# Fitting a minibinder to the surface of YunG

The binder covered a mixed surface on the bacterial protein YunG. A short helix carrying charged side chains lay at one end, a hairpin of strands offered a hydrophobic patch in the middle, and a stretch rich in acidic residues and exposed backbone ran along the other side.

The target sequence: MTSKVSSYEGTPRDFYDLLSTIWCKKTCAPRMQENWSSENKTLGQCSITAFLVQDIFGGEVYGIRRPGGNYHCYNVIDGVAFDLTSEQFGDEILDYTNNPLQSREVHFAKEEKRLRYEYLKEEVCKTQL

The starting 63-residue minibinder: QLTPFERILKSKLNPRQFEIALSVLPKGGDEKLQKRQVQIVLAGVRQAERRAAAAAASESSSD

A model of the two together, with the target as the first chain:
């Protein structure tokens, strides 16, 4: 099946609603899976979500450096920043004002991340039939 | 009708950016998430403005 993700016709808000039905423990970063639940559905989902959003809507992916040295990824289109996975931070306020661009190649060098992204992408494509 | 947050966004964004911002906002009933996303949009505008100003300053140097 040729991927149809780039032909998605909804808005990013509609896509968040779709992803809310797809995000699961399997798409969550392994180190966070124990804490994932439907009540914290965006936990561990940021990088694969941001790159899939980029595939559909274009734009760039930026990252906020976290204390452990990893990046929390989010999207920017024509200077408009948005973060579909920000709920995992509860009341914590992150700084979106000065963050580095993120490389898909660097992120997907981690095989577990690439496989989670491909699984998420495949699940999205199934809903577009 | 635009919410107060949406009016703030309209005052800060060009029409194309405003359309994008509206497309990413949660629909009504989720005010906490809506407020968070509005703050993210505004922070991104500030970053884009800083980058544009820095680029312009660099290019305004005469040969």
């Amino acid at each position: 099946m040729t991927s149809k993700v780039s032909s998605y016709e909804g808005t990013p808000r509609d896509f968040y609603d779709l992803l809310s039905t797809i995000w699961c423990k399997k798409t969550c970063a392994p180190r966070m899976q124990e804490n994932w639940s439907s009540e914290n559905k965006t936990l561990g989902q940021c990088s694969i979500t941001a790159f899939l959003v980029q595939d559909i809507f274009g734009g760039e992916v930026y990252g906020i450096r976290r204390p452990g040295g990893n990046y929390h990824c989010y999207n920017v289109i024509d200077g408009v920043a948005f973060d579909l996975t920000s709920e995992q931070f509860g009341d914590e306020i992150l700084d979106y004002t000065n963050n580095p661009l993120q490389s898909r190649e660097v992120h997907f060098a981690k095989e577990e991340k690439r496989l989670r992204y491909e699984y998420l992408k495949e699940e999205v494509c199934k809903t577009q039939l | 009708q635009l919410t107060p947050f949406e009016r703030i966004l309209k005052s800060k964004l060009n029409p194309r950016q405003f359309e994008i911002a509206l497309s990413v906002l949660p629909k009504g009933g989720d005010e906490k998430l809506q407020k968070r996303q509005v703050q993210i949009v505004l922070a991104g505008v500030r970053q884009a403005e800083r980058r544009a100003a820095a680029a312009a300053a660099s290019e305004s140097s005469s040969d």

The binder met this surface with its second and third helices and the loop between them. Every structure and every change in binding described here came from computation, with nothing measured. Each mutant carried three substitutions and was compared with the running best, initially the starting design.

## The two contact helices

The first mutant combined Leu33Trp, Ile40Tyr and Arg51Val. Leu33 had rested on target Glu87, Ile40 on Ala81, Phe82 and Tyr96, and Arg51 had hydrogen-bonded to Tyr62 and the Asn99 backbone. Predicted binding was greatly reduced. No reliable pose emerged, so the cause was uncertain, though two bulky rings may have crowded the interface.

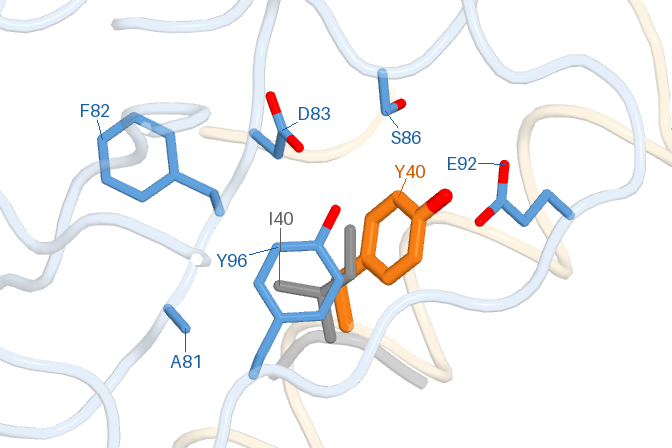
Ile40Tyr near target Ala81, Phe82 and Tyr96, with the old side chain gray, the new one orange and target residues blue. Only one of the repeated predictions is pictured each time, with dashes for its possible hydrogen bonds; the discussion ignores those that don't recur across predictions.

Next came Ile20Trp, Leu25Glu and Gln47Thr. Ile20 had covered target Ile77, Asp78 and Val80, Leu25 had grazed Arg13, and Gln47 had lain on Thr97 and Asn98, bonding to the Asn99 backbone. The modelled interface deteriorated sharply. Trp20 reached target Pro12 and Phe57 but left Asp78, while Thr47 kept only faint contact. The indole may have been too large for this patch.

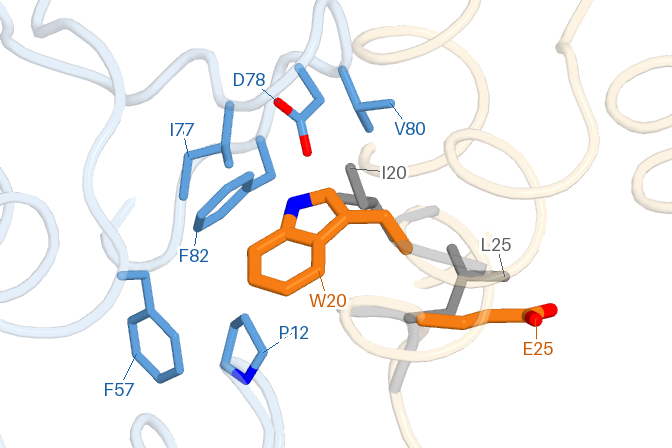
Ile20Trp and Leu25Glu, with target Pro12, Phe57, Ile77, Asp78 and Val80.

Leu25Tyr, Ala43Leu and Arg50Gln followed. Ala43 had sat against target Tyr96 and Thr97, while Leu25 and Arg50 only brushed Arg13 and Thr97, respectively. The result was a large predicted loss. Leu43 kept the same partners and the other two remained peripheral, so the contacts offered no clear explanation.

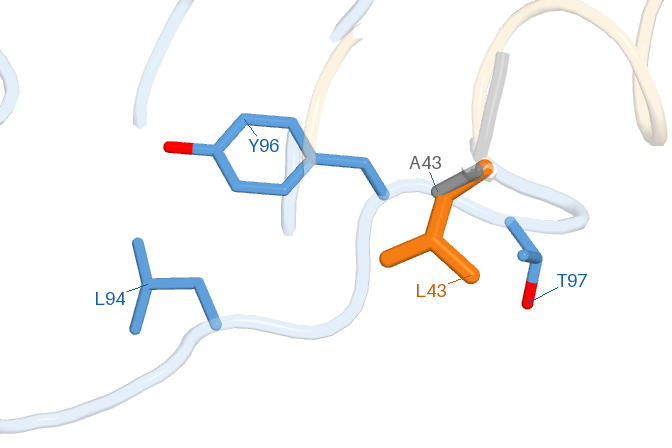
Ala43Leu beside target Leu94, Tyr96 and Thr97.

Val24Ile, Val45Gln and Arg51Ala altered a contact with target Pro12 and Phe82, a light touch on Gly79, and the bonds to Tyr62 and Asn99, in that order. This mutant was a poorer predicted binder. Ile24 and Gln45 kept their predecessors' partners, but Ala51 fell out of reach, and binder Gln47 lost its bond to Asn99. Removing the arginine was a plausible cause.

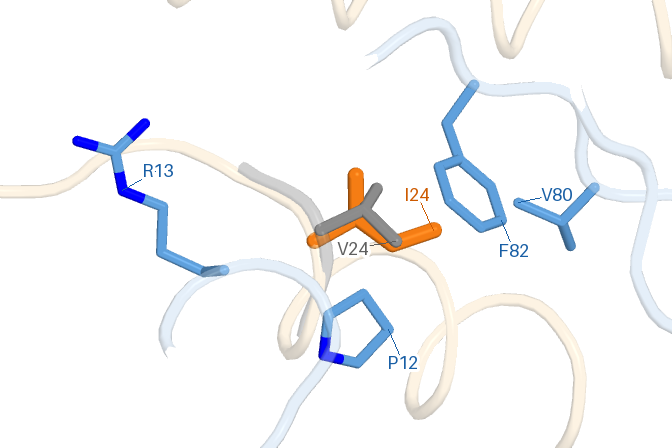
Val24Ile among target Pro12, Arg13, Val80 and Phe82.

## The connecting loop and the central patch

Another mutant carried Lys27Arg, Gln37Met and Ala56Asp. Lys27 had skimmed target Arg13, Gln37 had packed on Phe82 and bonded to the Ala81 and Asp83 backbone, and Ala56 had no lasting contact. Predicted binding was essentially unchanged, and the starting design stayed. Arg27 formed salt bridges with target Asp14 and Asp17, whereas Met37, lacking an amide, lost the backbone bonds. A gain and a loss may have cancelled.

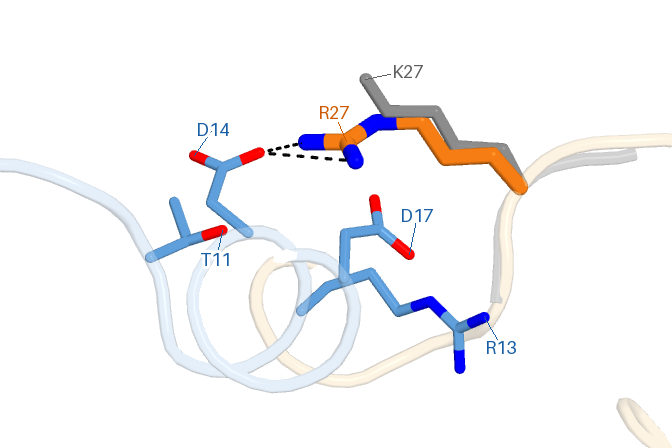
Lys27Arg facing target Arg13, Asp14 and Asp17.

With Arg16Leu, Ile20Leu and Leu33Tyr, the positions involved were a salt bridge to target Asp78, the cover over Ile77, Asp78 and Val80, and the contact with Glu87. The set was predicted to diminish binding severely. Tyr33 still met Glu87, but neither new leucine engaged Asp78, and binder Gln37 slipped off Ala81 and Phe82. Leaving the carboxylate without its partner probably contributed.

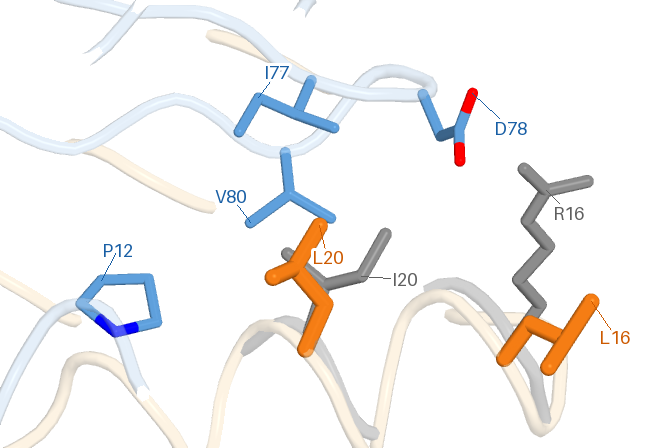
Ile20Leu and Arg16Leu, with target Pro12, Ile77, Asp78 and Val80.

Gln47Leu, Ala48Ser and Arg50Ala lay along the third helix. Gln47 had bonded to the target's Asn99 backbone, and the other two had lightly touched Gly79 and Thr97. Predicted binding was reduced. Leu47 still lay on Thr97 and Asn98 without that bond, and positions 48 and 50 lost contact. Several small losses may have added up.

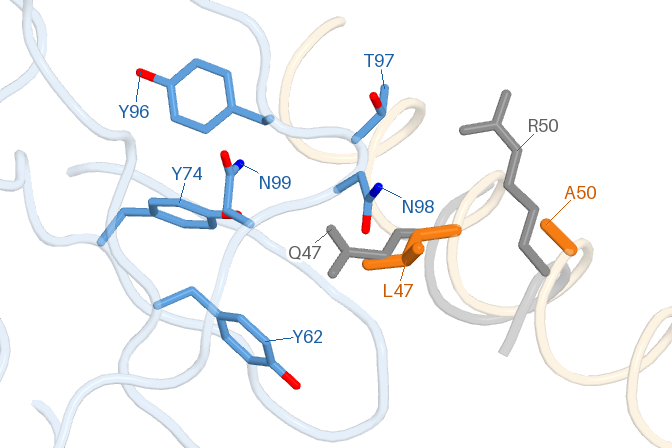
Gln47Leu and Arg50Ala near target Tyr62, Thr97, Asn98 and Asn99.

Val24Ile, Gln37Met and Arg51Ala were then combined, replacing two residues that touched target Phe82 and the one that bonded to Tyr62. The modelled interface deteriorated. Ile24 found no new partner, Met37 only grazed target Arg13 and Leu84, and Ala51 made no steady contact. The missing hydrogen bonds at positions 37 and 51 were the likeliest explanation.

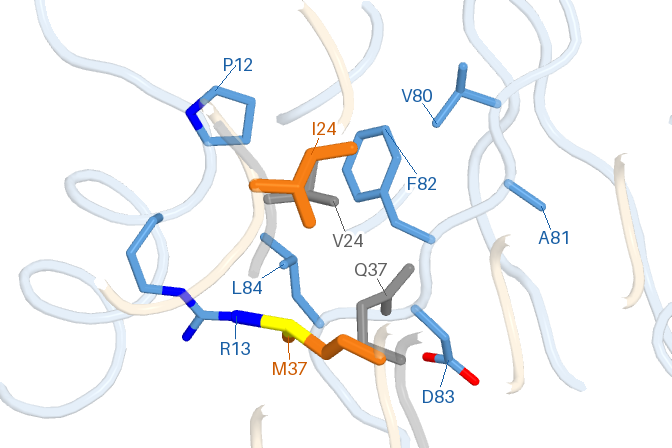
Val24Ile and Gln37Met around target Pro12, Ala81, Phe82 and Asp83.

The following mutant had Lys27Trp, Ala43Tyr and Arg51Val, where the originals had brushed target Arg13, rested on Tyr96 and Thr97, and bonded to Tyr62 and Asn99. It was a far poorer predicted binder. Trp27 stayed marginal, Tyr43 extended to target Asp95, and Val51 lost contact. Extra aromatic surface seemed unable to make up for the arginine, and may itself have been a burden.

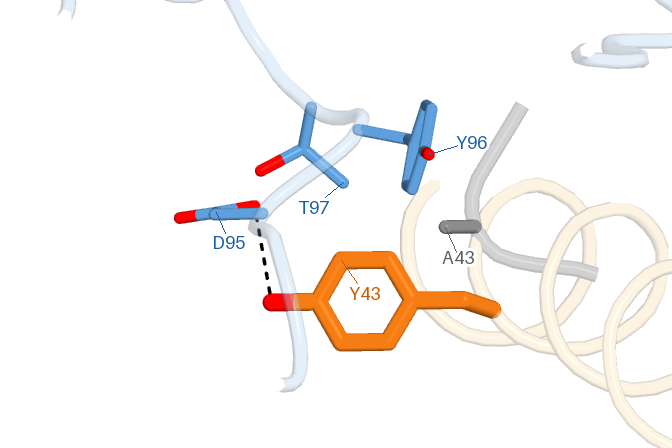
Ala43Tyr against target Asp95, Tyr96 and Thr97.

Val24Ala, Lys27Arg and Lys35Arg came next. Val24 had packed against target Pro12 and Phe82, Lys27 had skimmed Arg13, and Lys35 had no steady partner. Predicted binding was improved, and this mutant became the running best. Ala24 kept Phe82 and made a backbone hydrogen bond to Arg13, Arg27 bridged to Asp14 and Asp17, and Arg35 stayed clear. Binder Arg36 also gained a bond to the Glu92 backbone. The salt bridges, this time with Gln37 intact, probably helped, as might the smaller residue at 24.

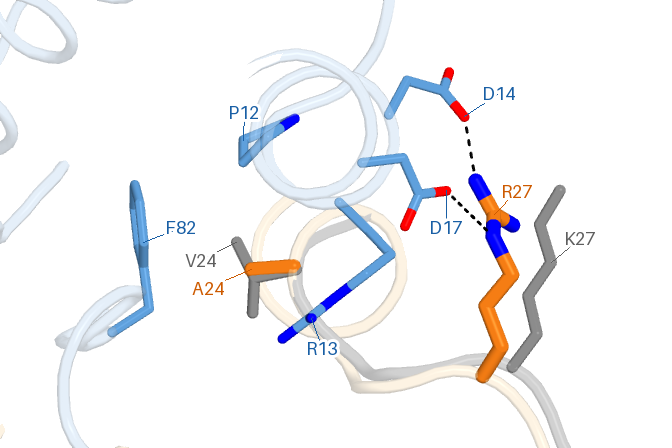
Val24Ala and Lys27Arg, with target Pro12, Arg13, Asp14, Asp17 and Phe82.

## Around the target's Phe82

On that new background came Ala24Trp, Val41Trp and Val45Thr. Ala24 had met target Arg13 and Phe82, Val41 had rested on Val80, and Val45 had grazed Gly79. A large predicted loss followed. The model gave no dependable pose, perhaps because closely apposed surfaces left no room for tryptophans.

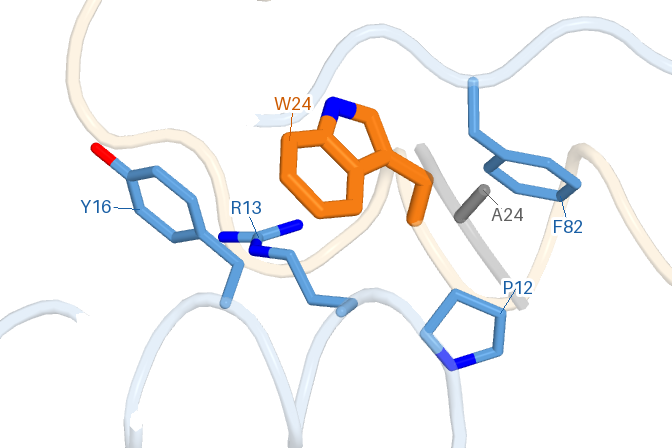
Ala24Trp near target Pro12, Arg13, Tyr16 and Phe82.

Ala21Leu, Ser23Ile and Ala24Ser clustered in the second helix. Ala21 had brushed target Val80, Ser23 had bonded to Thr11 and Arg13, and Ala24 had touched Arg13 and Phe82. Predicted binding fell steeply. The pose shifted: Ile23 settled among target Pro12, Phe15, Phe57 and Phe82, Ser24 kept only Phe82, and Leu21 lost contact. Burying the isoleucine may have pulled the helix away from its polar partners.

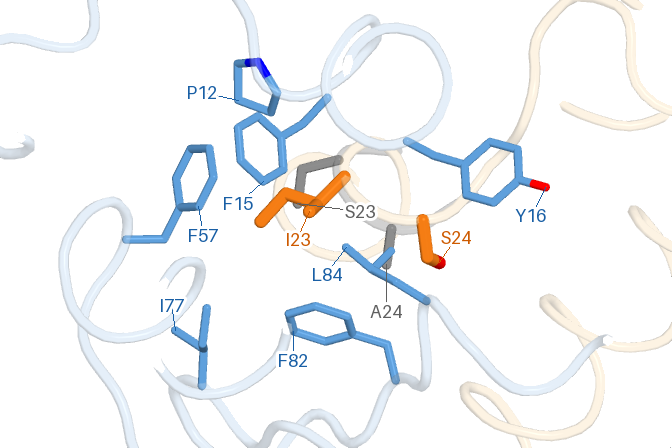
Ser23Ile and Ala24Ser near target Pro12, Phe15, Phe57 and Phe82, with the old binder laid onto the new pose.

In Gln17Glu, Leu33Ala and Ile40Tyr, the outgoing glutamine had touched target Val80 and the Asp78 backbone, the leucine Glu87, and the isoleucine Ala81, Phe82 and Tyr96. The modelled interface deteriorated greatly, leaving no trustworthy pose. Both mutants with Tyr40 had now ended this way, suggesting that the ring did not fit, although neither tested it alone.

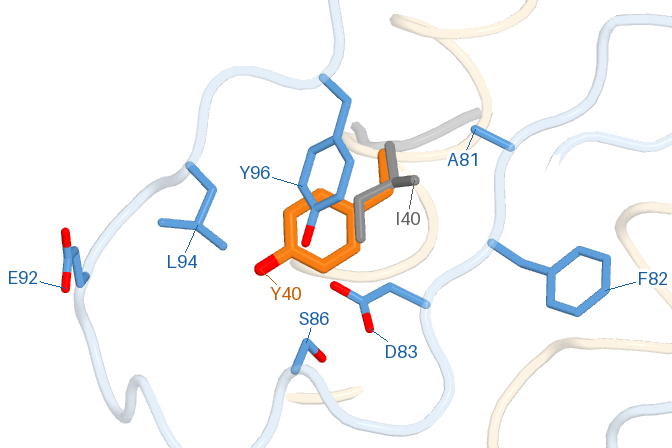
Ile40Tyr, with target Ala81, Phe82, Ser86 and Tyr96.

## The third helix beside Gly79 and Thr97

Leu25Ile, Leu33Val and Gln47Phe replaced a light touch on target Arg13, the contact with Glu87, and a glutamine that now lay on Tyr62 and Thr97 and bonded to the Asn98 and Asn99 backbone. This was a poorer predicted binder. Ile25 stayed peripheral, Val33 fell short of Glu87, and Phe47 packed without hydrogen bonding. Binder Gln37 also left Ala81 and Phe82, hinting at a disturbed seating of the helix.

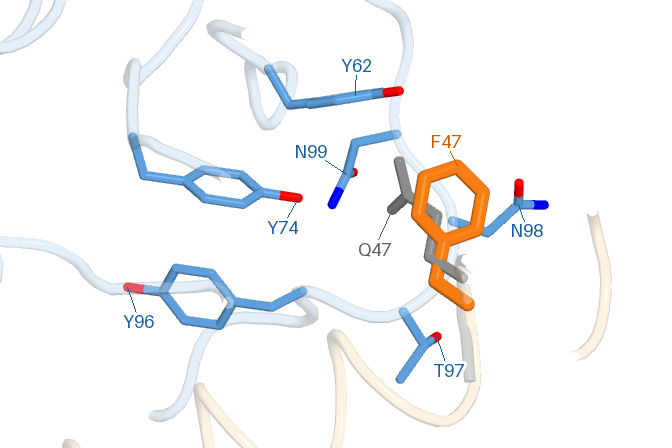
Gln47Phe beside target Tyr62, Thr97, Asn98 and Asn99.

Val41Ala, Gln47Ala and Ser61Ala followed. Val41 had rested on target Val80, Gln47 had made the contacts just described, and Ser61 had no steady partner. The trio was predicted to boost binding and became the running best. Ala41 merely brushed the target, Ala47 kept Thr97, and Ala61 stayed away. Binder Val45, however, now packed on Val80 and formed a backbone-to-backbone hydrogen bond with Gly79. Smaller side chains probably let the helix settle closer, and the glutamine's bonds appeared dispensable in this setting.

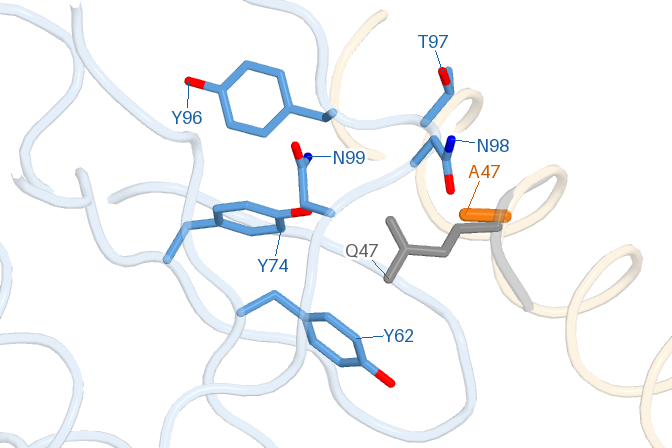
Gln47Ala near target Tyr62, Thr97, Asn98 and Asn99.

That design then received Gln17Glu, Ala41Ser and Ala48Val. Gln17 had lain on target Val80, Ala41 had skimmed Gly79 through Ala81, and Ala48 had sat against Gly79. Predicted binding was reduced. Glu17 and Val48 kept their partners, and Ser41 even bonded to the Ala81 backbone. The contacts did not explain the loss, though a negative charge near target Asp78 could have been unwelcome.

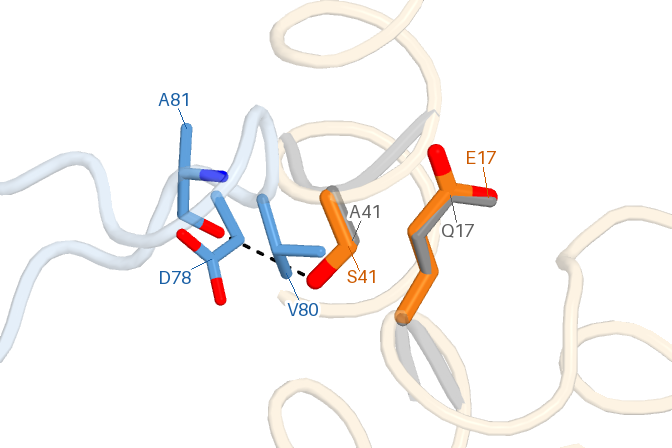
Ala41Ser and Gln17Glu, with target Asp78, Val80 and Ala81.

Val45Asn, Arg50Ile and Arg51Glu changed the valine on target Gly79 and Val80, an arginine now bonded to the Thr97 backbone, and the arginine on Tyr62. The outcome was a large predicted loss. Asn45 preserved the Gly79 bond but left Val80, and neither Ile50 nor Glu51 held the target. Trading positive charges for a negative one likely suited this acidic surface poorly.

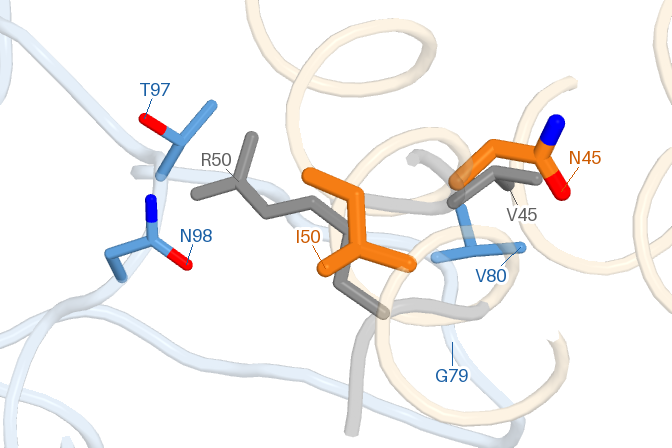
Val45Asn and Arg50Ile near target Gly79, Val80, Thr97 and Asn98.

Val45Leu, Arg50Gln and Arg51Leu revisited the same contacts with target Gly79, Val80, Thr97 and Tyr62. Predicted binding was again much reduced. Leu45 only grazed Gly79, and the other two made no lasting contact. Since no acid had been added, losing the arginines and the valine's fit seemed sufficient to explain the drop.

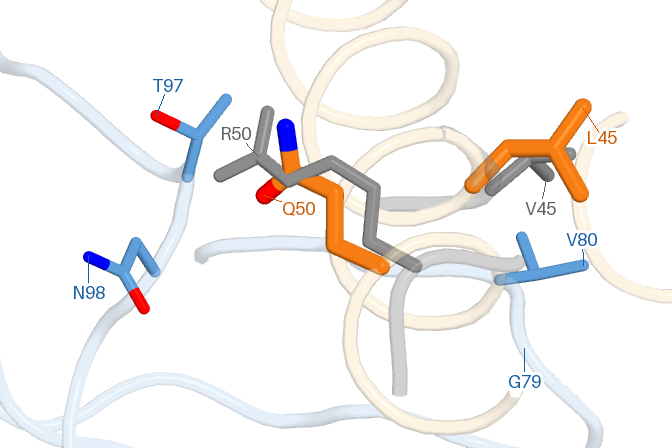
Val45Leu and Arg50Gln near target Gly79, Val80, Thr97 and Asn98.

## What the surface favored

The best design overall carried Val24Ala, Lys27Arg, Lys35Arg, Val41Ala, Gln47Ala and Ser61Ala. It was a better predicted binder than the start, with a confidently modelled interface.

Its sequence: QLTPFERILKSKLNPRQFEIALSALPRGGDEKLQRRQVQIALAGVRAAERRAAAAAASESASD

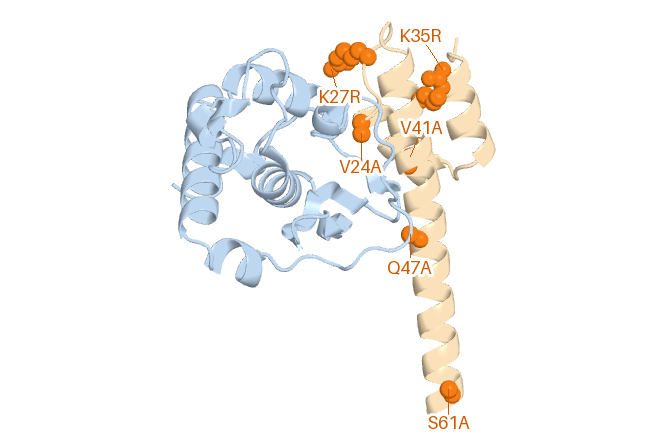
The whole final complex, with the target pale blue, the binder pale orange and side chains that differ from the start as orange spheres.

Because substitutions came in groups, lessons about single positions remained inferences. The predictions favored a compact hydrophobic centre: binder Ile20 and Val45 on target Val80, Ile40 against Phe82 and Tyr96, and alanines at 24, 41, 43 and 47, where the helices passed close to the target. Leu33 covered target Glu87, while Ser23, Arg36 and Gln37 made hydrogen bonds with the target's backbone.

Around that centre, they favored long, positive side chains: binder Arg16 for target Asp78, Arg27 for Asp14 and Asp17, Lys32 for Asp91, Arg50 for the Thr97 backbone and Arg51 for Tyr62. Every mutant that replaced Arg51 was a poorer predicted binder. The changes to avoid, by these predictions, were bulky aromatics at the close contacts, new acids near the target's carboxylates, and loss of the arginines along the rim.